Serial substitutions in an antibody Fv modelled against a rhodanese-like domain

An arginine close to the C-terminal end was the most distinctive feature of the target site: a long, positively charged side chain that several light-chain residues surrounded at once. The target was a rhodanese-like protein from Crocosphaera watsonii, possibly one domain of a longer chain. The binder was an antibody Fv, a heavy-chain and a light-chain variable domain, numbered sequentially along each chain. Every structure and every binding effect described here was computed from models and never measured, so each should be read as a prediction.

Target sequence: MNQFQSPPVISVEELGIRLDQDPDGLQLIDVREPQEVEIAYIEGFEVLSLSKFEQWSREIAQNFDPHKETLVLCHHGMRSEQMCLWLLNNGFTNVKNITGGIAAYSAKVDRRIPQY

Starting binder sequence: VH: DVQLQESGPSLVKPSQTLSLTCSVTGDSITNNQWSWIRKFPGNRLEYMGFVSRFGTPYYNPSLKSRISITRDTSKNQYYLDLNSVTTEDTATYYCANRELRYWGQGTLVTVSA VL: DIVLTQSPATLSVTPGNSVSLSCRASQSLNQRLHWYQQKSHESPRLLIKYEDELVSGIPSRFSGSGSGTDFTLSINSVETEDFGMYFCQQDLRLLRTFGGGTKLEIK

Structure prediction before any mutation:
Amino acid sequence: MNQFQSPPVISVEELGIRLDQDPDGLQLIDVREPQEVEIAYIEGFEVLSLSKFEQWSREIAQNFDPHKETLVLCHHGMRSEQMCLWLLNNGFTNVKNITGGIAAYSAKVDRRIPQY
Amino acid sequence: DVQLQESGPSLVKPSQTLSLTCSVTGDSITNNQWSWIRKFPGNRLEYMGFVSRFGTPYYNPSLKSRISITRDTSKNQYYLDLNSVTTEDTATYYCANRELRYWGQGTLVTVSA
Amino acid sequence: DIVLTQSPATLSVTPGNSVSLSCRASQSLNQRLHWYQQKSHESPRLLIKYEDELVSGIPSRFSGSGSGTDFTLSINSVETEDFGMYFCQQDLRLLRTFGGGTKLEIK
Repeated sequence: MNQFQSPPVISVEELGIRLDQDPDGLQLIDVREPQEVEIAYIEGFEVLSLSKFEQWSREIAQNFDPHKETLVLCHHGMRSEQMCLWLLNNGFTNVKNITGGIAAYSAKVDRRIPQY
Repeated sequence: DVQLQESGPSLVKPSQTLSLTCSVTGDSITNNQWSWIRKFPGNRLEYMGFVSRFGTPYYNPSLKSRISITRDTSKNQYYLDLNSVTTEDTATYYCANRELRYWGQGTLVTVSA
Repeated sequence: DIVLTQSPATLSVTPGNSVSLSCRASQSLNQRLHWYQQKSHESPRLLIKYEDELVSGIPSRFSGSGSGTDFTLSINSVETEDFGMYFCQQDLRLLRTFGGGTKLEIK
């Protein structure tokens, strides 16, 4: 247990394109805390707050297909990176980190989403 | 064609639990987030909350101690429970999707002794 | 909570004339302001999303405009089918809120 790899990534610009085309083809996870989600959110993301990891992690295979494309969001891309690595180690085969998180998405793709 | 239909009692006594069902056709409830909204006499609308595709609820803070929104994916239904009702909870209750694009027809629930 | 204040409460108009309905927000909404129509005994119907985007299937006589806190729904040449209640709604925050409504009625 000595080496970490970065997960695959997706840019916020490509995320915007994918959400506009076919969001039902994606599993969309937001790992931010509830207070952050009340301030700013992207429609279609399932909120799986890291503070509640022990609760939802036991049921994740019941609610998500581990082989369907899964995109993970946080505020700036750091928490979601760690979650992507966990998912890859726990049976998920198609996971990408959203680079720059909702902050980058708000700034570059959809300015209707508040900054915070 | 997504269609939503509310069902449940039209009369509830004070202090009881108001329980409503929303039946969804034309889409699986696992593909969206689903909301409850109510309209009071005098035309004021209040967003009550939603349940996520994962079954995780969000509740209007003003209702948080009394409200529960749940679902049953095998029946393609989601539910509203509002505890300890008073006459101030008399309203027309609507189910709707996350974007508030598709609405049920609404059901009037009267809270009266 | 984000408070939306609609005015006037009631607006009387002769069919064929044009009207404007006002919605004012307690804070800037980043265009996340939507307009609904509700006729008697019907559910709300989305007309305009994101301040000024006309929803597919809604007649072009409906339009929206605004700034960060002041929003207007305009109906050019009101038709008899347009009478009813109109609500603005915001979704900037997860807690959606609605305006108090404007009743559009025949003069």

The arginine was target Arg112. In the starting model, light-chain Asn30, Gln31, Arg32 and Tyr50 lay against it, and light-chain Glu53 formed a salt bridge with it. Much of the remaining surface was acidic. Target Glu43 paired with heavy-chain Arg98 and light-chain Arg96, while target Glu46 took hydrogen bonds from the heavy-chain CDR2 loop, where Phe54 also covered target Leu48, Asn63 and Phe64. Light-chain Leu92 and Leu94 met target Pro114 and Val37. Substitutions were tried one at a time, each on the incumbent, meaning the best design so far.

For the light-chain Arg93Val variant, the predicted strength of binding shrank greatly, and the starting design remained the incumbent. Arg93, in CDR3, had packed against target Ile39. The model gave no reliable placement for the variant, so its new contacts could not be read. Valine is shorter and uncharged, and the loss of reach may have mattered.

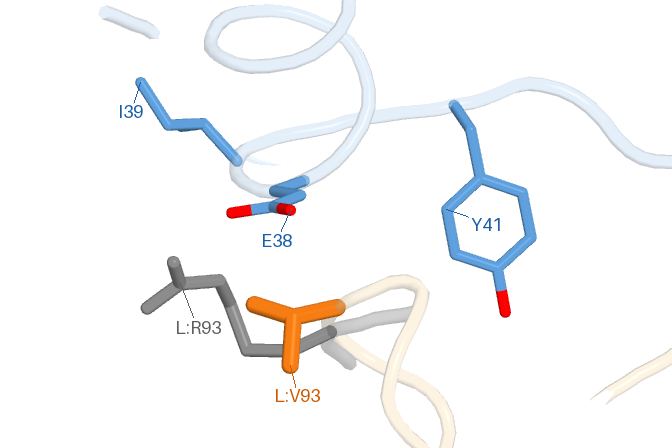
Light-chain Arg93Val, with the old side chain in gray, the new one in orange and target Glu38, Ile39 and Tyr41 in blue. Throughout, dashed lines are the polar contacts of just the one model drawn; the text counts only contacts that most of the models share.

Light-chain Arg32Glu: the predicted effect was strongly unfavorable for binding, and the substitution was not kept. Arg32, in CDR1, had hydrogen-bonded to target Tyr41 and lain along target Arg112. Glutamate might have been expected to attract that arginine, yet the variant could not be placed with confidence. The contacts therefore left the size of the loss unexplained.

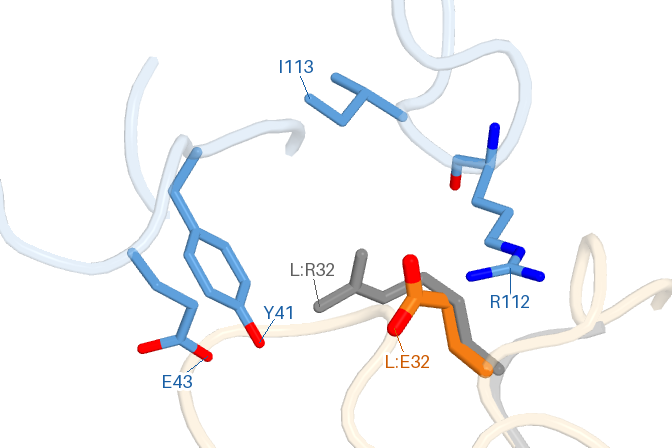
Light-chain Arg32Glu, laid onto the earlier design's pose, with target Tyr41, Glu43, Arg112 and Ile113.

Heavy-chain Asn31Arg was examined next, and the predicted call was enhanced binding; the substitution was carried forward. Asn31, in CDR1, had made only slight contact with target Asp24, whereas Arg31 lay firmly against it. Opposite charges probably helped. Nearby, heavy-chain Arg53 gained a salt bridge with Asp24, and Gln33 and Thr56 gained hydrogen bonds to target Glu43 and Glu46, although Phe54 lost its contact with Asn63.

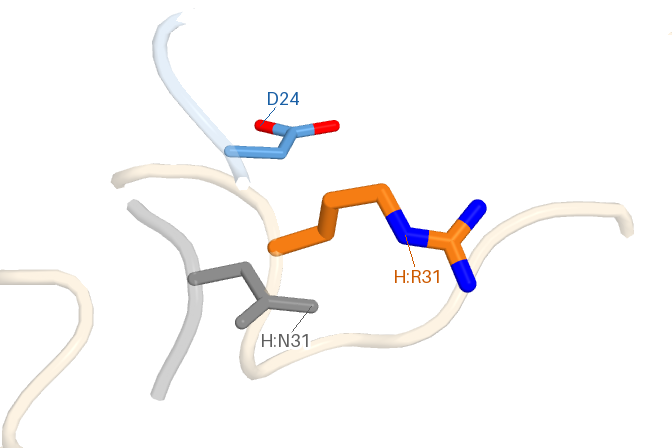
Heavy-chain Asn31Arg, with target Asp24.

With the Arg31 design as the baseline, heavy-chain Ser52Thr was predicted to lower affinity for the target by a wide margin, and Ser52 was retained. This CDR2 residue hydrogen-bonded to target Glu46 both before and after. The recorded losses were elsewhere in the heavy chain: the Gln33 hydrogen bond to Glu43 and the packing of Tyr58 on target Val47. These may have contributed, but they did not clearly account for so large a drop.

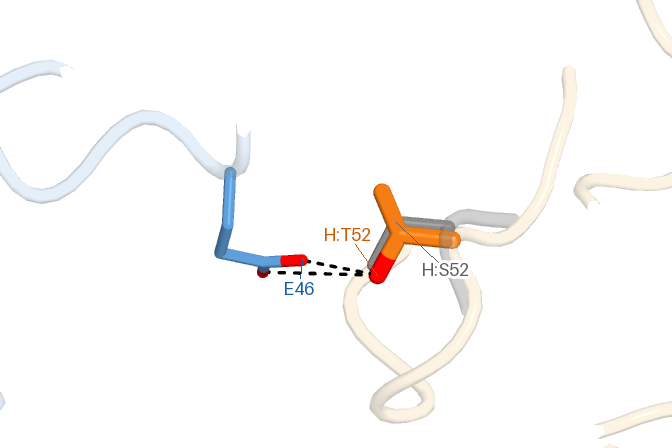
Heavy-chain Ser52Thr, with target Glu46.

Predicted binding strength for the heavy-chain Phe54Met variant seemed higher than for the incumbent, and Met54 joined Arg31 in the design. The new side chain covered the same target residues, Glu46 and Phe64, as the old one. Methionine is hydrophobic but flexible and not aromatic, which may have suited this mixed surface. Arg53 exchanged its salt bridge with Asp24 for packing on target Pro23, and Tyr58 gained a hydrogen bond to Glu46.

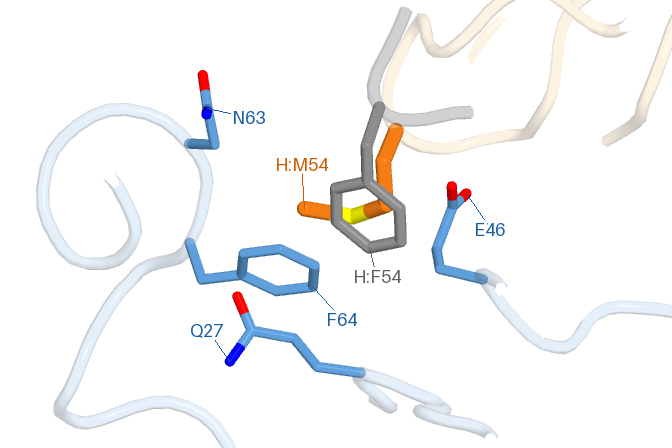
Heavy-chain Phe54Met, with target Gln27, Glu46, Asn63 and Phe64.

For the light-chain Asn30Ile variant, the predicted strength of binding shrank, and Asn30 stayed. The asparagine side chain had hydrogen-bonded to the backbone of target Arg111 and Arg112. Isoleucine still packed on Arg112 and added Pro114, but it could not form those hydrogen bonds. The loss of polar contact was a plausible reason, though several heavy-chain contacts also disappeared.

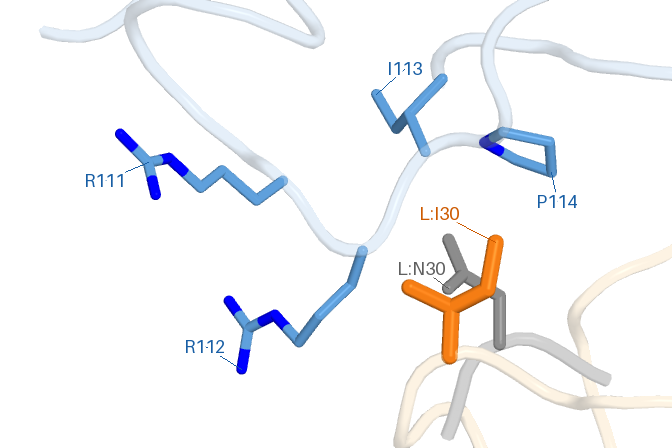
Light-chain Asn30Ile, with target Arg111, Arg112, Ile113 and Pro114.

Light-chain Glu53Trp: the predicted effect was strongly unfavorable for binding, and the incumbent stood. Glu53, in CDR2, had held target Arg112 through a salt bridge. Tryptophan had no lasting contact with the target. Exchanging a negative charge for a bulky neutral ring probably cost the attraction to the arginine.

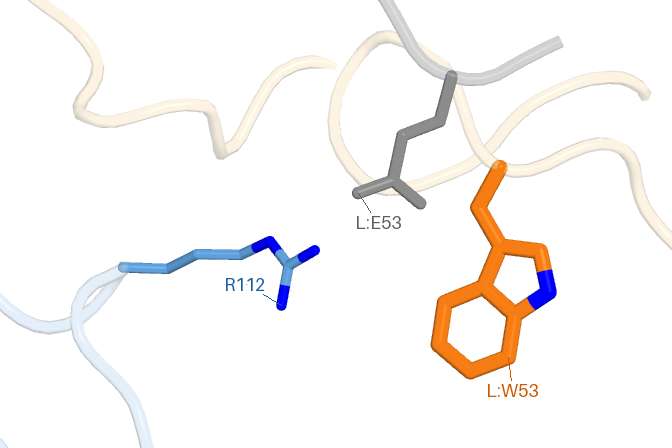
Light-chain Glu53Trp, with target Arg112.

Light-chain Asp91Ile followed, and the predicted call was greatly reduced binding; Asp91 was retained. This CDR3 residue had used its own backbone, not its side chain, to hydrogen-bond to target Tyr41. Ile91 made only marginal contact with Glu43, and the whole pose shifted. Heavy-chain Arg31 lost a salt bridge with Asp24, and Gln33 lost its hydrogen bond to Glu43. The damage may thus have come through the shift, not through one lost side-chain contact.

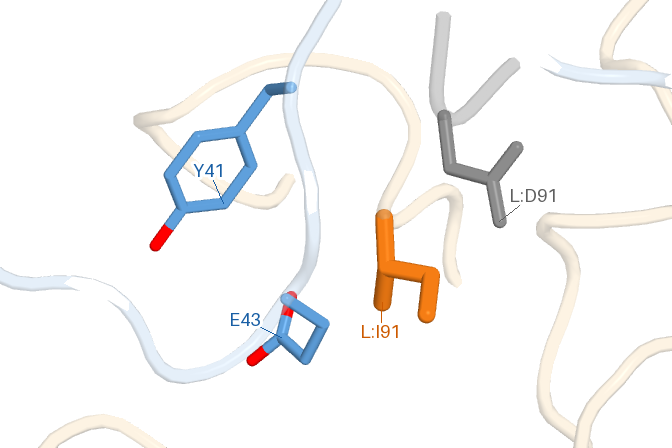
Light-chain Asp91Ile, with target Tyr41 and Glu43.

With the Arg31 and Met54 design as the baseline, heavy-chain Ser52Thr, tried a second time, was predicted to raise affinity for the target, and Thr52 was carried forward. The hydrogen bond to target Glu46 again persisted, while Tyr58 lost hydrogen bonds to Glu46 and to the backbone of Val47. The contacts did not explain the gain. The earlier attempt had differed in having phenylalanine at heavy-chain position 54, so the effect of threonine appeared to depend on its neighbor.

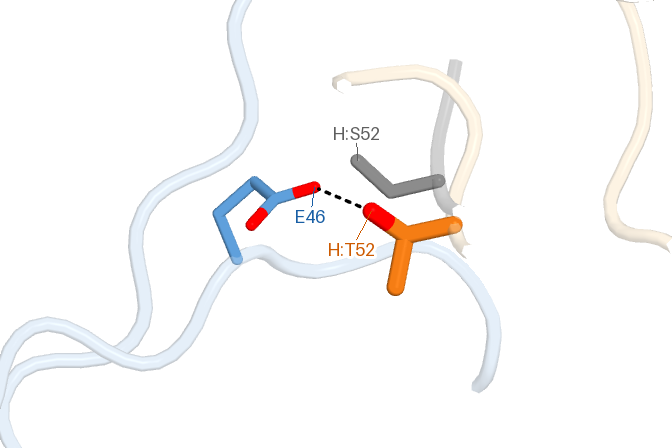
Heavy-chain Ser52Thr in the Met54 design, with target Glu46.

Predicted binding strength for the heavy-chain Gln33Phe variant seemed lower than for the incumbent, and Gln33 stayed. The glutamine had hydrogen-bonded to target Glu43; phenylalanine packed on target Gly44 instead. A nonpolar ring cannot replace a hydrogen bond to a charged glutamate, which fits the result. Hydrogen bonds made by Arg53 and Thr56 were lost as well.

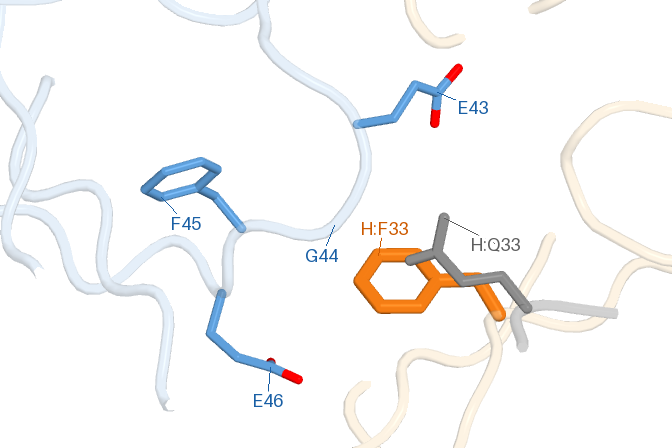
Heavy-chain Gln33Phe, with target Glu43, Gly44, Phe45 and Glu46.

For the light-chain Tyr50Asp variant, the predicted strength of binding shrank greatly, and the substitution was dropped. Tyr50 had packed its ring on target Arg112. Asp50 formed a salt bridge with that arginine, but neighboring Glu53 lost its own. One ionic contact seems to have replaced another, with the aromatic packing given up.

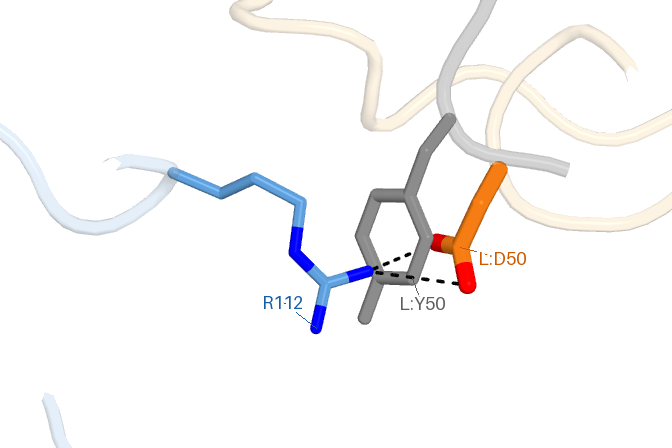
Light-chain Tyr50Asp, with target Arg112.

Heavy-chain Glu99Lys: the predicted effect was neutral for binding, and the incumbent was left as it was. Neither the glutamate nor the lysine, in CDR3, held a lasting contact with the target. That absence probably explains why even a reversal of charge made little difference.

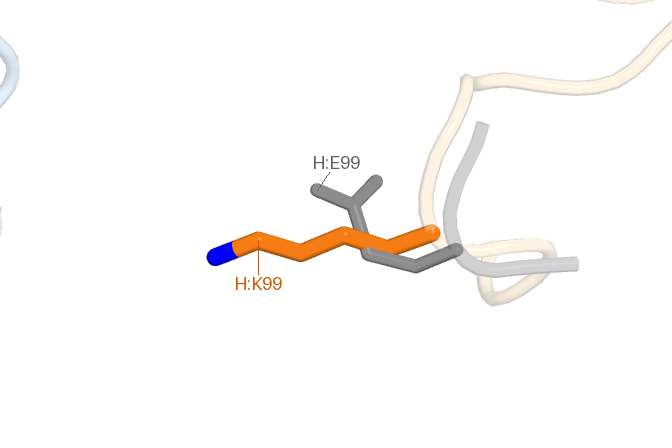
Heavy-chain Glu99Lys, with no target residue close enough to be drawn.

Heavy-chain Arg98Phe was then considered, and the predicted call was greatly reduced binding; Arg98 was kept. The arginine, in CDR3, had packed on target Glu43 and formed a salt bridge with it. Phenylalanine carries no charge to offer the glutamate, a likely reason for the loss, and the variant had no dependable pose.

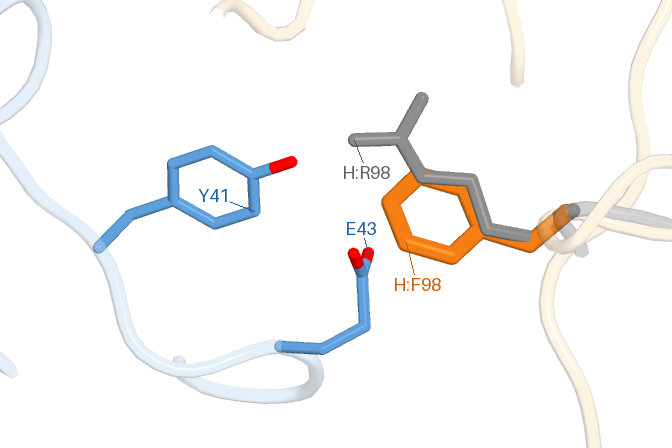
Heavy-chain Arg98Phe, laid onto the earlier design's pose, with target Tyr41 and Glu43.

With the incumbent as the baseline, light-chain Arg32Tyr was predicted to lower affinity for the target by a large amount, and Arg32 remained. By this stage the arginine was packing on target Arg112 without its former hydrogen bond to Tyr41. The modelled placement of the tyrosine variant was unreliable. Neither an acidic nor an aromatic replacement had been tolerated here, and the contacts did not show why.

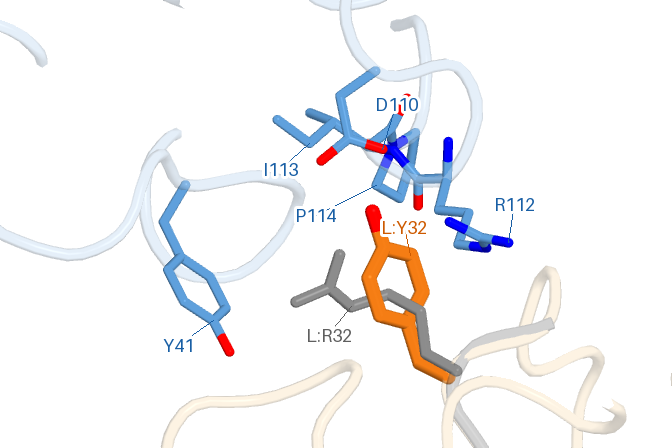
Light-chain Arg32Tyr, laid onto the earlier design's pose, with target Tyr41, Asp110, Arg112, Ile113 and Pro114.

Predicted binding strength for the heavy-chain Arg31Asn variant, which restored the starting residue, seemed lower than for the incumbent, so Arg31 was kept. Asn31 still packed on target Asp24, but without a positive charge to set against the aspartate. This agreed with the gain seen when arginine was first introduced.

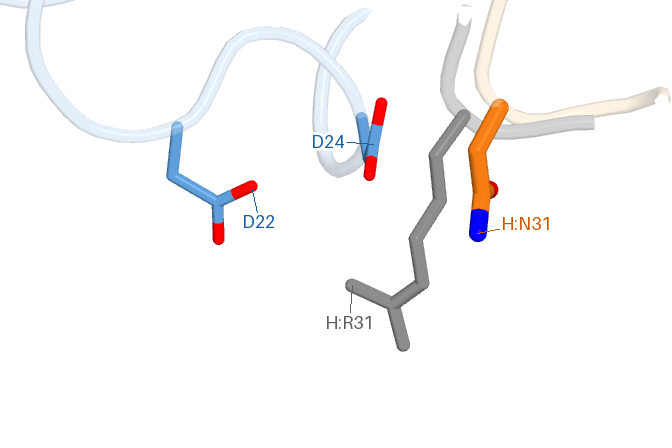
Heavy-chain Arg31Asn, with target Asp22 and Asp24.

For the heavy-chain Thr52Phe variant, the predicted strength of binding shrank greatly, and Thr52 stayed. Threonine had hydrogen-bonded to target Glu46. Phenylalanine is much larger and its side chain cannot form that bond, which probably counted against it; no trustworthy pose emerged.

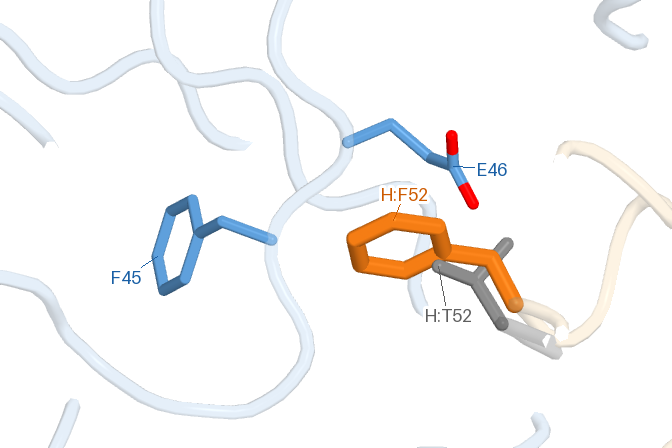
Heavy-chain Thr52Phe, laid onto the earlier design's pose, with target Phe45 and Glu46.

Light-chain Leu92Val: the predicted effect was strongly unfavorable for binding, and Leu92 was retained. Leucine had packed on target Pro114. Valine is also hydrophobic but shorter, so it may have filled the contact less well, although the variant's own pose was too uncertain to confirm this.

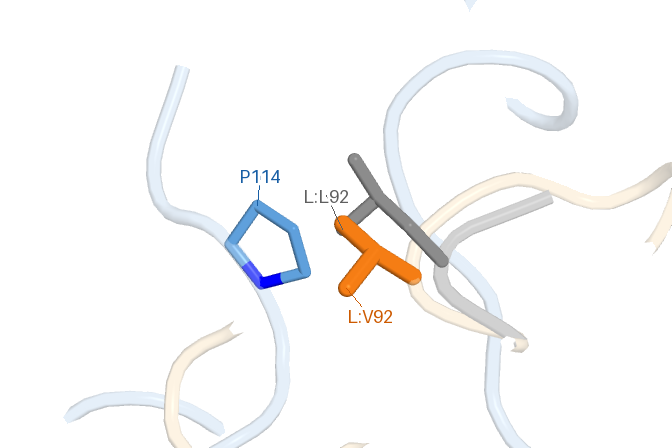
Light-chain Leu92Val, with target Pro114.

The best design overall therefore carried heavy-chain Asn31Arg + Ser52Thr + Phe54Met, with the light chain unchanged. Its predicted binding was far stronger than that of the starting design, and its interface was modelled with confidence.

Final binder sequence: VH: DVQLQESGPSLVKPSQTLSLTCSVTGDSITRNQWSWIRKFPGNRLEYMGFVTRMGTPYYNPSLKSRISITRDTSKNQYYLDLNSVTTEDTATYYCANRELRYWGQGTLVTVSA VL: DIVLTQSPATLSVTPGNSVSLSCRASQSLNQRLHWYQQKSHESPRLLIKYEDELVSGIPSRFSGSGSGTDFTLSINSVETEDFGMYFCQQDLRLLRTFGGGTKLEIK

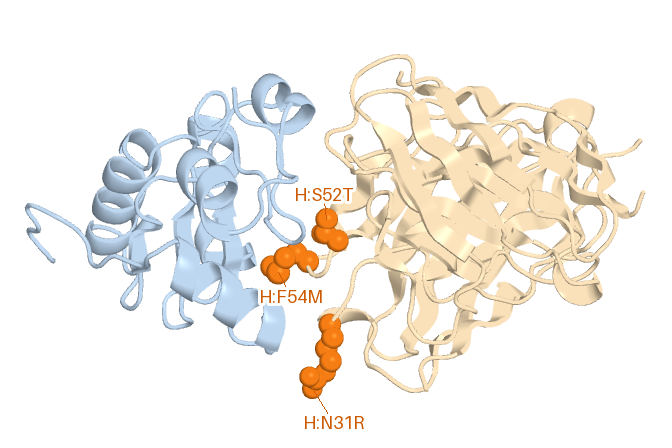
The whole final complex, with the target in pale blue, the binder in pale orange and the side chains that differ from the start as orange spheres.

Taken together, the predictions favored a binder that answered the charges of this target on two sides. Around target Arg112, they favored a light chain with an acidic residue at position 53, an aromatic one at 50 and a polar one at 30; an aspartate at 50 was no substitute for the tyrosine. Light-chain Arg32 and Arg93 were also best left alone, although the reasons were less clear, and leucine at 92 was preferred to valine beside Pro114.

Toward the acidic patch, the predictions favored positive charge at heavy-chain 98 for Glu43 and at heavy-chain 31 for Asp24, the latter supported by both the gain and the reversal. A polar side chain at heavy-chain 33 suited Glu43 better than an aromatic one. At heavy-chain 52, a small hydroxyl-bearing residue facing Glu46 was favored over phenylalanine, but threonine helped only once methionine occupied position 54. That pair is best considered together. Heavy-chain 99, out of contact, offered little to gain or lose in the one change tried. The changes to avoid were those that removed a charge partner or polar contact in favor of a hydrophobic side chain, and any that disturbed the light-chain CDR3 loop, where Asp91Ile shifted the entire modelled pose.